Student: The target is the UPF0235 protein GH150_05605, with this sequence: MRVKVRVQPKAAREEVMEQLDGTLKVKTTAPPVKGAANRACIELLAKHFGVKRSNVRIIAGHTSRDKIVEVIGTNQV

The starting binder is a nanobody: QVQLVETGGGSVQAGDSLTLSCAASERTDSFWTIGWYRQVPGKEREPVAALFNFNGSTNYADSVEGRFTISRDNAKNTMYLRMSSLKPEDTAVYYCAAIDSNSSSPGERYWGQGTQVTVSS

A model of the two together, with the target as the first chain:
């Protein structure tokens, strides 16, 4: 499964929010430096989807707020 | 190749209820998000309601929250928009949409042809 994600680094709290336009917003306290925000994004998304961290990969937008993320092993309701 | 077909549009009076249906050519639980958009002539298409298939959560535009309900029936490959307490400002062409999670272009939307809803005062 592939999903569009928008990351907000240096937020007051960590949060994953489902947006009206079908994207995810990921708020992280991590700074926007050297993959810290990307690692926090992966961890938050793994928790959100109930999957292992190794099943969450950023496949595009590594240096951008707007990312494409691949998630493996999700349960669909 | 995903095909979406809206039905249930029409002309109603302010305060009435109307339910839109959207039949999908593929399973509705295979999409990342299903939703409804609307467009008034001369304006951009705006999102109205979204349902996230992974957890069943819903989100609504502020202008329709409390009045509109998105739902789905996976056995029928159909999603719905139940519209209550309709207002003249709800007049628009309504489109169902699906975001495919398996596309080579993630976040790509599939659109229906649209169905007109007209609300008279």
């Amino acid at each position: 499964m592939r999903v569009k994600v928008r990351v907000q680094p240096k937020a007051a709290r960590e949060e994953v929010m489902e947006q009206l336009d079908g994207t995810l917003k990921v708020k992280t306290t991590a700074p926007p430096v050297k993959g810290a925000a990307n690692r926090a994004c992966i961890e938050l998304l793994a928790k959100h989807f109930g999957v292992k961290r190794s099943n969450v990969r950023i496949i595009a937008g590594h240096t951008s707020r707007d990312k494409i993320v691949e998630v493996i092993g999700t349960n669909q309701v | 190749q995903v095909q979406l077909v809206e039905t249930g549009g029409g002309s109603v009076q302010a305060g009435d209820s109307l339910t839109l249906s959207c039949a999908a050519s593929e399973r509705t639980d295979s999409f990342w998000t299903i939703g409804w958009y609307r467009q008034v002539p001369g304006k951009e298409r705006e999102p109205v309601a979204a349902l996230f298939n992974f957890n069943g959560s819903t989100n609504y535009a502020d202008s329709v929250e409390g009045r509109f309900t998105i739902s789905r029936d996976n056995a029928k490959n159909t999603m719905y928009l139940r519209m209550s307490s309709l207002k003249p400002e709800d007049t628009a062409v309504y489109y169902c949409a699906a975001i495919d999670s398996n596309s080579s272009s993630p976040g790509e939307r599939y659109w229906g042809q649209g169905t007109q809803v007209t609300v008279s005062s």

Where does it sit on the target?

Tutor: On a patch made of the target's first strand, the stretch from E18 to L24 where two strands meet through a loop, and the helix residues H48 and F49. Numbering runs sequentially along each chain, with no antibody scheme. Every structure and binding effect discussed here is computed, not measured.

Student: Is the variant with N to Q at position 59 a stronger or weaker binder than the starting design?

Tutor: Neither, it is predicted to be about on par. In CDR2, the binder's N59 hydrogen-bonds to the backbone of target E18 and rests against L20. The longer glutamine touches both but loses that bond, apparently an even trade. The starting design remains the current lead.

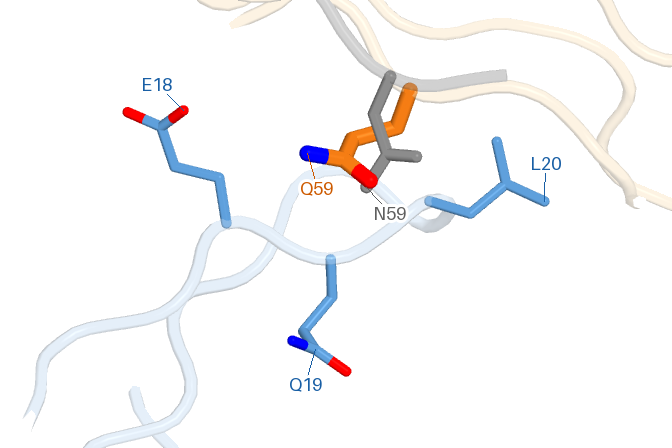
N to Q at position 59, with the old side chain gray, the new one orange and target E18, Q19 and L20 blue. Here and below, any dashes link polar atoms that lie close in one sampled model; the text goes by what most predictions agree on, which may be fewer bonds.

Student: Do S to K at position 30 and I to T at position 99 together make a weaker or stronger partner for the target?

Tutor: Apparently neither, by the predictions, so neither is kept. The binder's S30 in CDR1 only grazes target Q76, and its I99 in CDR3 lies against target G22. Neither replacement makes a lasting contact, while binder F54 picks up target T74. The lost contacts may simply be minor.

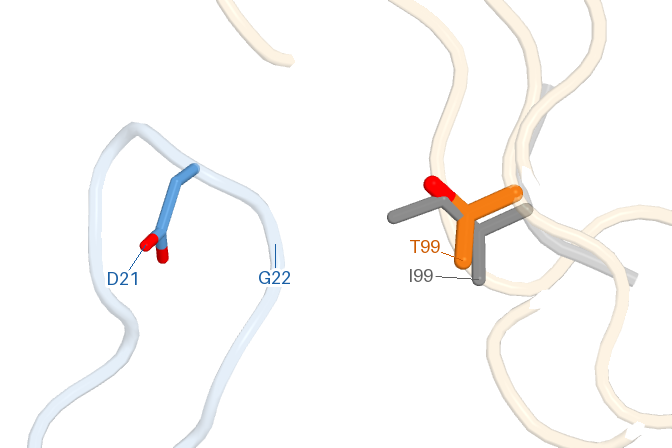
I to T at position 99, with target D21 and G22.

Student: Does S to R at position 101 help or hurt?

Tutor: It hurts predicted binding and is dropped. The binder's S101 in CDR3 touches target M1 and pairs backbone to backbone with target R2. With arginine, no reliable bound arrangement emerges. A long, positive side chain may be unwelcome beside the positive R2.

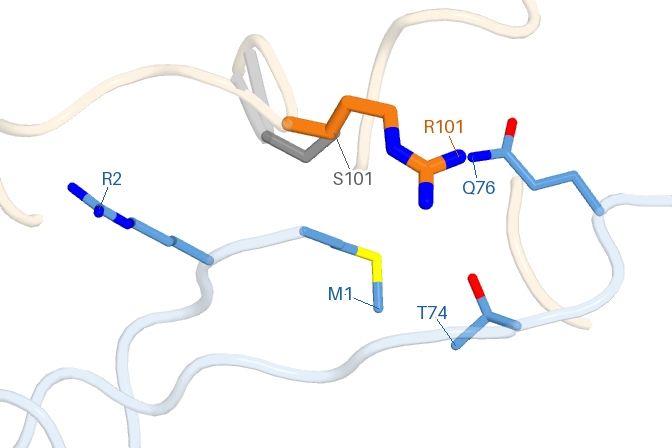
S to R at position 101, overlaid on the earlier pose, near target M1 and R2.

Student: Does F to Y at position 54 leave binding unchanged?

Tutor: No, computed binding goes up. The binder's F54 in CDR2 leans on target H48 and F49. Tyrosine keeps those contacts, also touches target E18, and hydrogen-bonds to E18 and H48. Its hydroxyl probably suits the polar rim of this aromatic patch. Elsewhere, binder Y37 gains a hydrogen bond to the backbone of target D21, and binder S57 loses its bond to E18. This becomes the current lead.

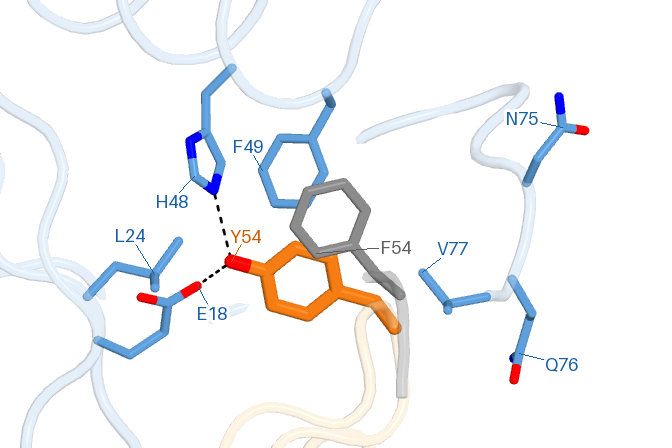
F to Y at position 54, with target E18, L24, H48 and F49.

Student: N to Y at position 55: good idea or bad idea for binding?

Tutor: Bad idea; predicted binding drops sharply. The binder's N55 in CDR2 hydrogen-bonds to target E18, and the variant cannot be placed with confidence. A bulky ring probably cannot reproduce the small amide's bond in that space. N55 stays.

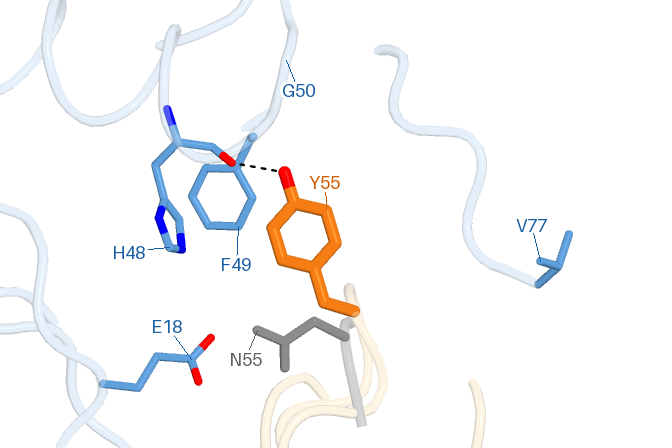
N to Y at position 55, with target E18, H48 and F49.

Student: Is the variant with D to N at position 29 stronger or weaker than the current lead?

Tutor: Neither, it is modelled as about level and is not kept. The binder's D29 in CDR1 has no stable target contact, and asparagine only brushes target Q76, so this charge seems to matter little. Binder S57 regains its hydrogen bond to target E18 without evident benefit.

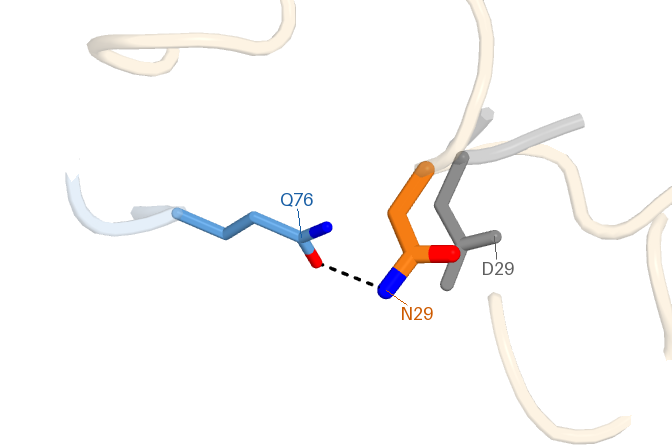
D to N at position 29, with target Q76.

Student: Does F to Y at position 52 make a weaker or stronger partner?

Tutor: Weaker, it appears from the prediction. The binder's F52 in CDR2 lies across target E18, Q19 and G22. Tyrosine keeps those contacts and adds hydrogen bonds to the backbone of target Q19, G22 and T23, while binder Y37 loses its bond to target D21. The contacts alone don't explain the decline. Perhaps the new bonds fail to repay the cost of stripping water from the hydroxyl. F52 stays.

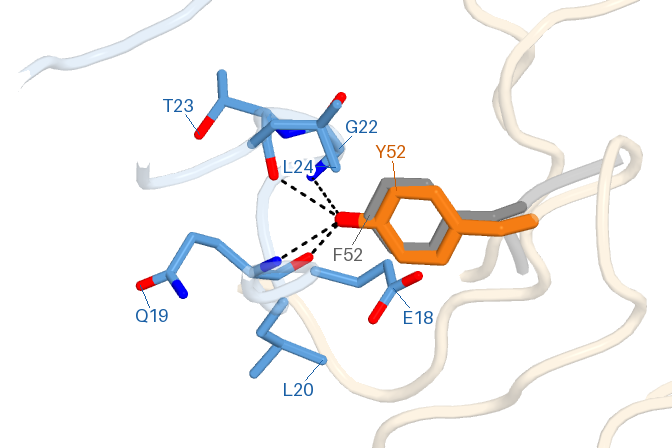
F to Y at position 52, with target E18, Q19, G22 and T23.

Student: Does Y to D at position 54 help or hurt?

Tutor: It hurts badly in the prediction. The binder's Y54 hydrogen-bonds to target E18 and H48 and rests on F49, whereas the aspartate variant has no dependable pose. Losing the ring and putting a negative charge near E18 are both plausible causes. Y54 stays.

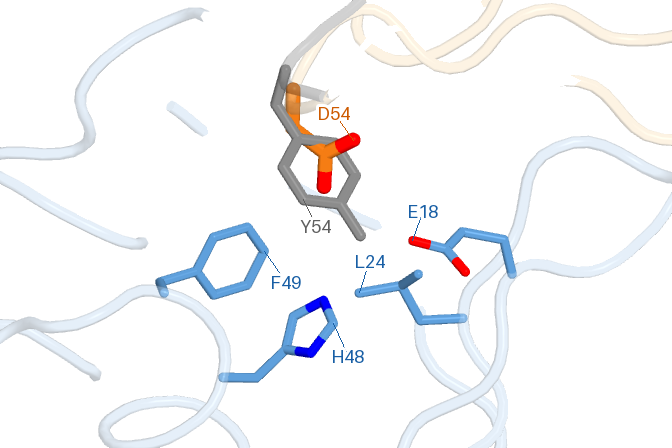
Y to D at position 54, overlaid on the earlier pose, near target E18, H48 and F49.

Student: Do F to I at position 52 and Y to S at position 54 together leave binding unchanged?

Tutor: No, expected binding falls steeply, and both are discarded. The binder gives up one ring on target E18, Q19 and G22 and another on H48 and F49, and no trustworthy complex results. The smaller side chains probably leave these surfaces poorly covered, though the blame cannot be divided between them.

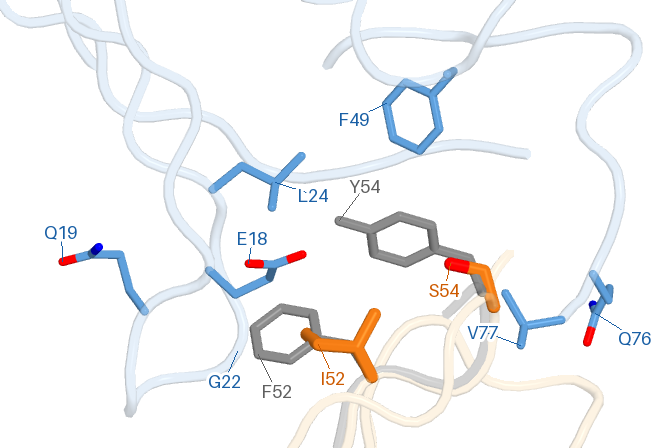
F to I at position 52 and Y to S at position 54, overlaid on the earlier pose, near target E18, G22 and F49.

Student: Y to V at position 54: good idea or bad idea?

Tutor: Bad idea; modelled binding is far weaker, so Y54 stays. Tyrosine reaches target E18, H48 and F49, but with valine the binder's placement is uncertain. Valine is uncharged and hydrophobic, yet it fares poorly, as aspartate does. Since phenylalanine supports a bound pose too, the position seems to need an aromatic ring.

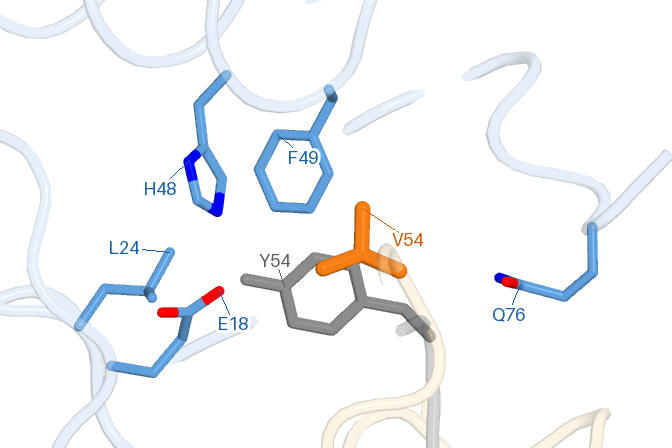
Y to V at position 54, with target E18, L24, H48 and F49.

Student: Is the variant with I to Y at position 99 a stronger or weaker binder?

Tutor: Neither, its predicted binding roughly matches the current lead, which keeps I99. Both side chains touch target G22, and binder S57 recovers its hydrogen bond to target E18. With threonine also tolerated in the earlier pair, this position looks permissive.

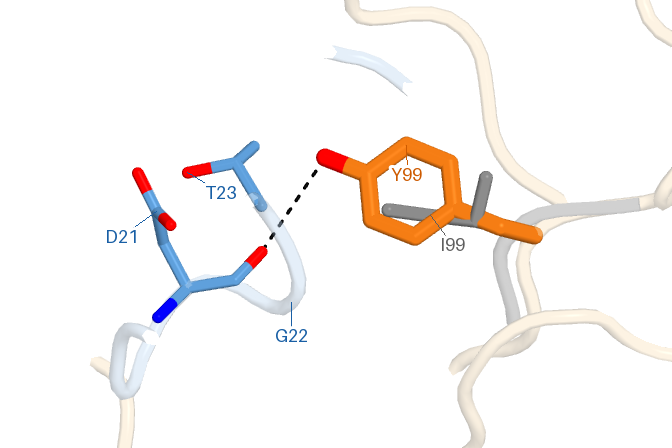
I to Y at position 99, with target D21, G22 and T23.

Student: Do S to R at position 57 and S to D at position 104 make a weaker or stronger partner?

Tutor: Stronger, the computation suggests. In CDR2, the binder's S57 hardly reaches target E18, while arginine lies against it, bringing a positive charge to an acidic residue. Position 104 in CDR3 has no settled contact before or after. Binder Y37 loses its bond to target D21, and binder I99 and S101 lose their packing on target G22 and M1, respectively. Attraction to E18 is a plausible reason for the gain, but neither mutation is tested alone. Both enter the current lead.

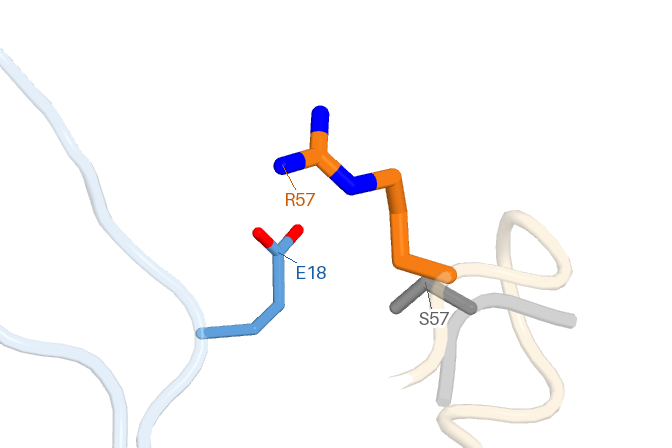
S to R at position 57, with target E18.

Student: Does A to V at position 50 help or hurt?

Tutor: It helps predicted binding and is carried forward. The binder's A50 in CDR2 meets L20 on the target's loop, and so does valine. Its two extra carbons probably fit more snugly against the leucine and bury more nonpolar surface.

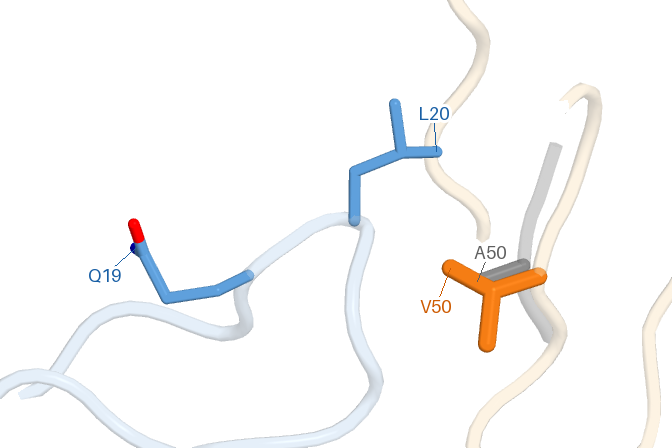
A to V at position 50, with target Q19 and L20.

Student: Does F to S at position 52 leave binding unchanged?

Tutor: No, computed binding goes down a long way. The binder's F52 covers target E18, Q19 and G22, and with serine no convincing pose is found. Serine is small and polar, and even tyrosine falls short here, so a large, wholly nonpolar ring seems the best fit. F52 stays.

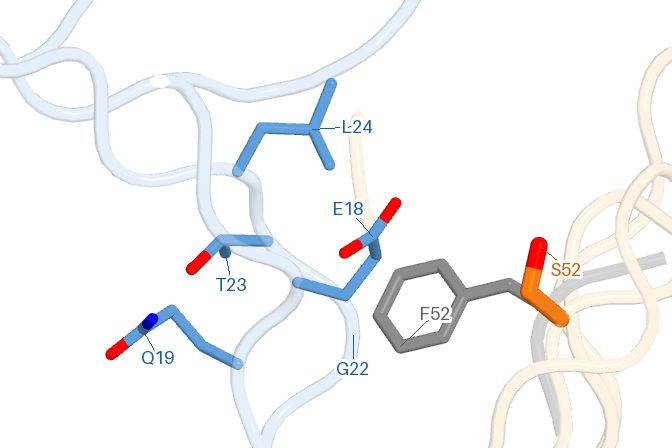
F to S at position 52, overlaid on the earlier pose, near target E18, Q19 and G22.

Student: S to L at position 101: good idea or bad idea?

Tutor: Good idea, predicted affinity rises. The binder's S101 holds target R2 through a backbone hydrogen bond. Leucine keeps a backbone bond and also lies along target R2, V3 and K4. Other contacts shift: binder W32 trades target M1 and F49 for K4, binder T33 gains target G22, binder F52 gains target T23, and binder P106 leaves R2.

Leucine can plausibly cover the nonpolar stems of R2 and K4 without the repulsion arginine would bring. It joins the current lead.

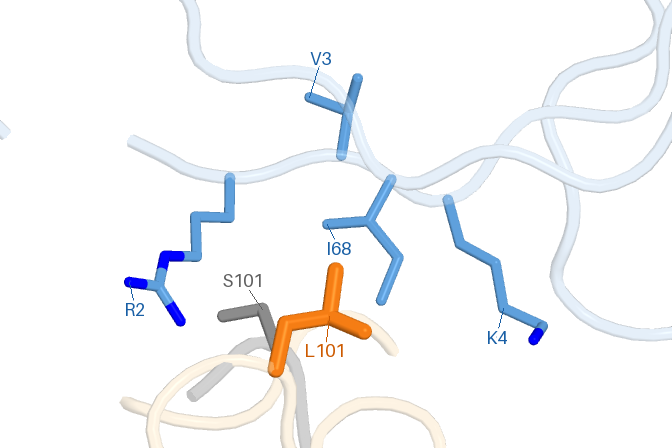
S to L at position 101, with the old binder overlaid on the new pose, near target R2, V3 and K4.

Student: Take N to V at position 59, S to T at position 105 and G to P at position 107. Is that variant stronger or weaker?

Tutor: Stronger, as modelled, and all three are kept. The binder's V59 exchanges asparagine's hydrogen bond to the backbone of target E18 for packing against E18, Q19 and L20. In CDR3, position 105 has no regular contact either way, and proline gives up glycine's faint touch on target K4 and I68. Binder D104 gains a salt bridge with target R2, binder Y54 gains packing on E18, and binder I99's intermittent contact with target G22 lapses. Better packing or a stiffer CDR3 could contribute, but no single mutation can be credited.

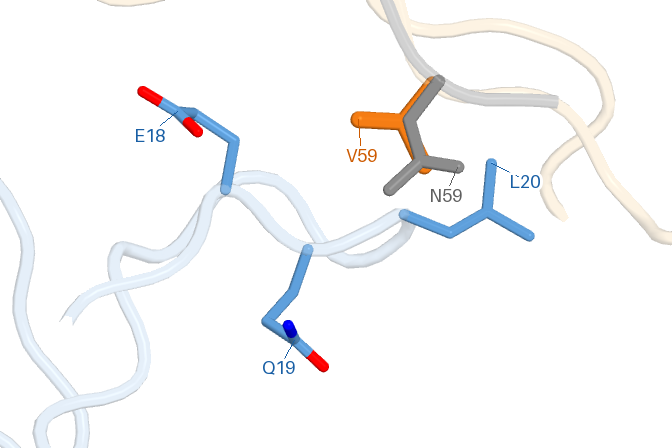
N to V at position 59, with target E18, Q19 and L20.

Student: Do F to Y at position 52 and V to W at position 59 make a weaker or stronger partner?

Tutor: Much weaker, the prediction indicates, so neither is adopted. The binder's F52 spans target E18, Q19 and G22 to L24, and its V59 covers E18 to L20. The variant has no reliable pose. Tyrosine at 52 is already unfavorable alone in an earlier lead, and tryptophan may add crowding, though its share is unknown.

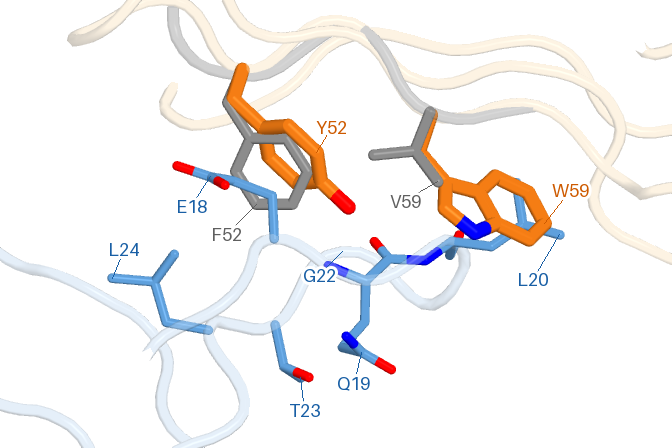
F to Y at position 52 and V to W at position 59, overlaid on the earlier pose, near target E18, Q19, L20 and G22.

Student: Which design is best overall?

Tutor: The one carrying V50, Y54, R57, V59, L101, D104, T105 and P107, which is predicted to bind far better than the start: QVQLVETGGGSVQAGDSLTLSCAASERTDSFWTIGWYRQVPGKEREPVAVLFNYNGRTVYADSVEGRFTISRDNAKNTMYLRMSSLKPEDTAVYYCAAIDLNSDTPPERYWGQGTQVTVSS

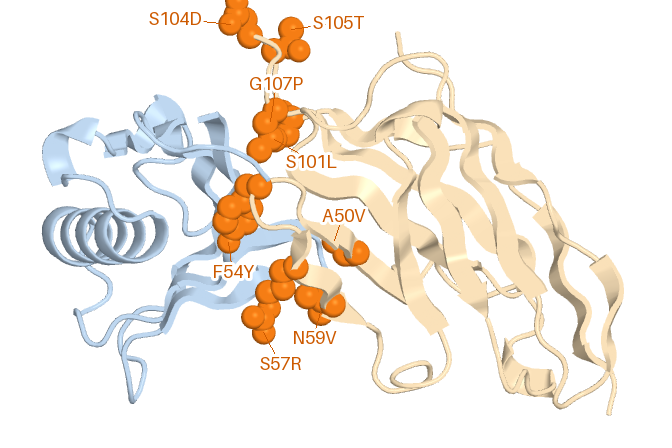
The whole final complex, with the target pale blue, the binder pale orange and side chains that differ from the start as orange spheres.

Student: So what does this target want from a binder?

Tutor: The predictions favor two aromatic anchors in CDR2: phenylalanine at 52 across the target's E18 to L24 stretch, and tyrosine at 54 against target H48 and F49. They favor polar partners around target E18, which in the final design takes hydrogen bonds from binder Y54 and N55 and a salt bridge from R57. Target L20 suits compact nonpolar neighbors, here the binder's P47, V50 and V59.

Along the target's first strand, they favor leucine at 101 with its backbone bond to R2, accompanied by binder D104 pairing with R2 and the unvaried binder W32 against V3 and K4. Binder positions 29, 30 and 99 seem tolerant. The changes to avoid, by these predictions, are removing either ring at 52 or 54, adding a hydroxyl at 52, putting a bulky ring at 55 and placing arginine at 101.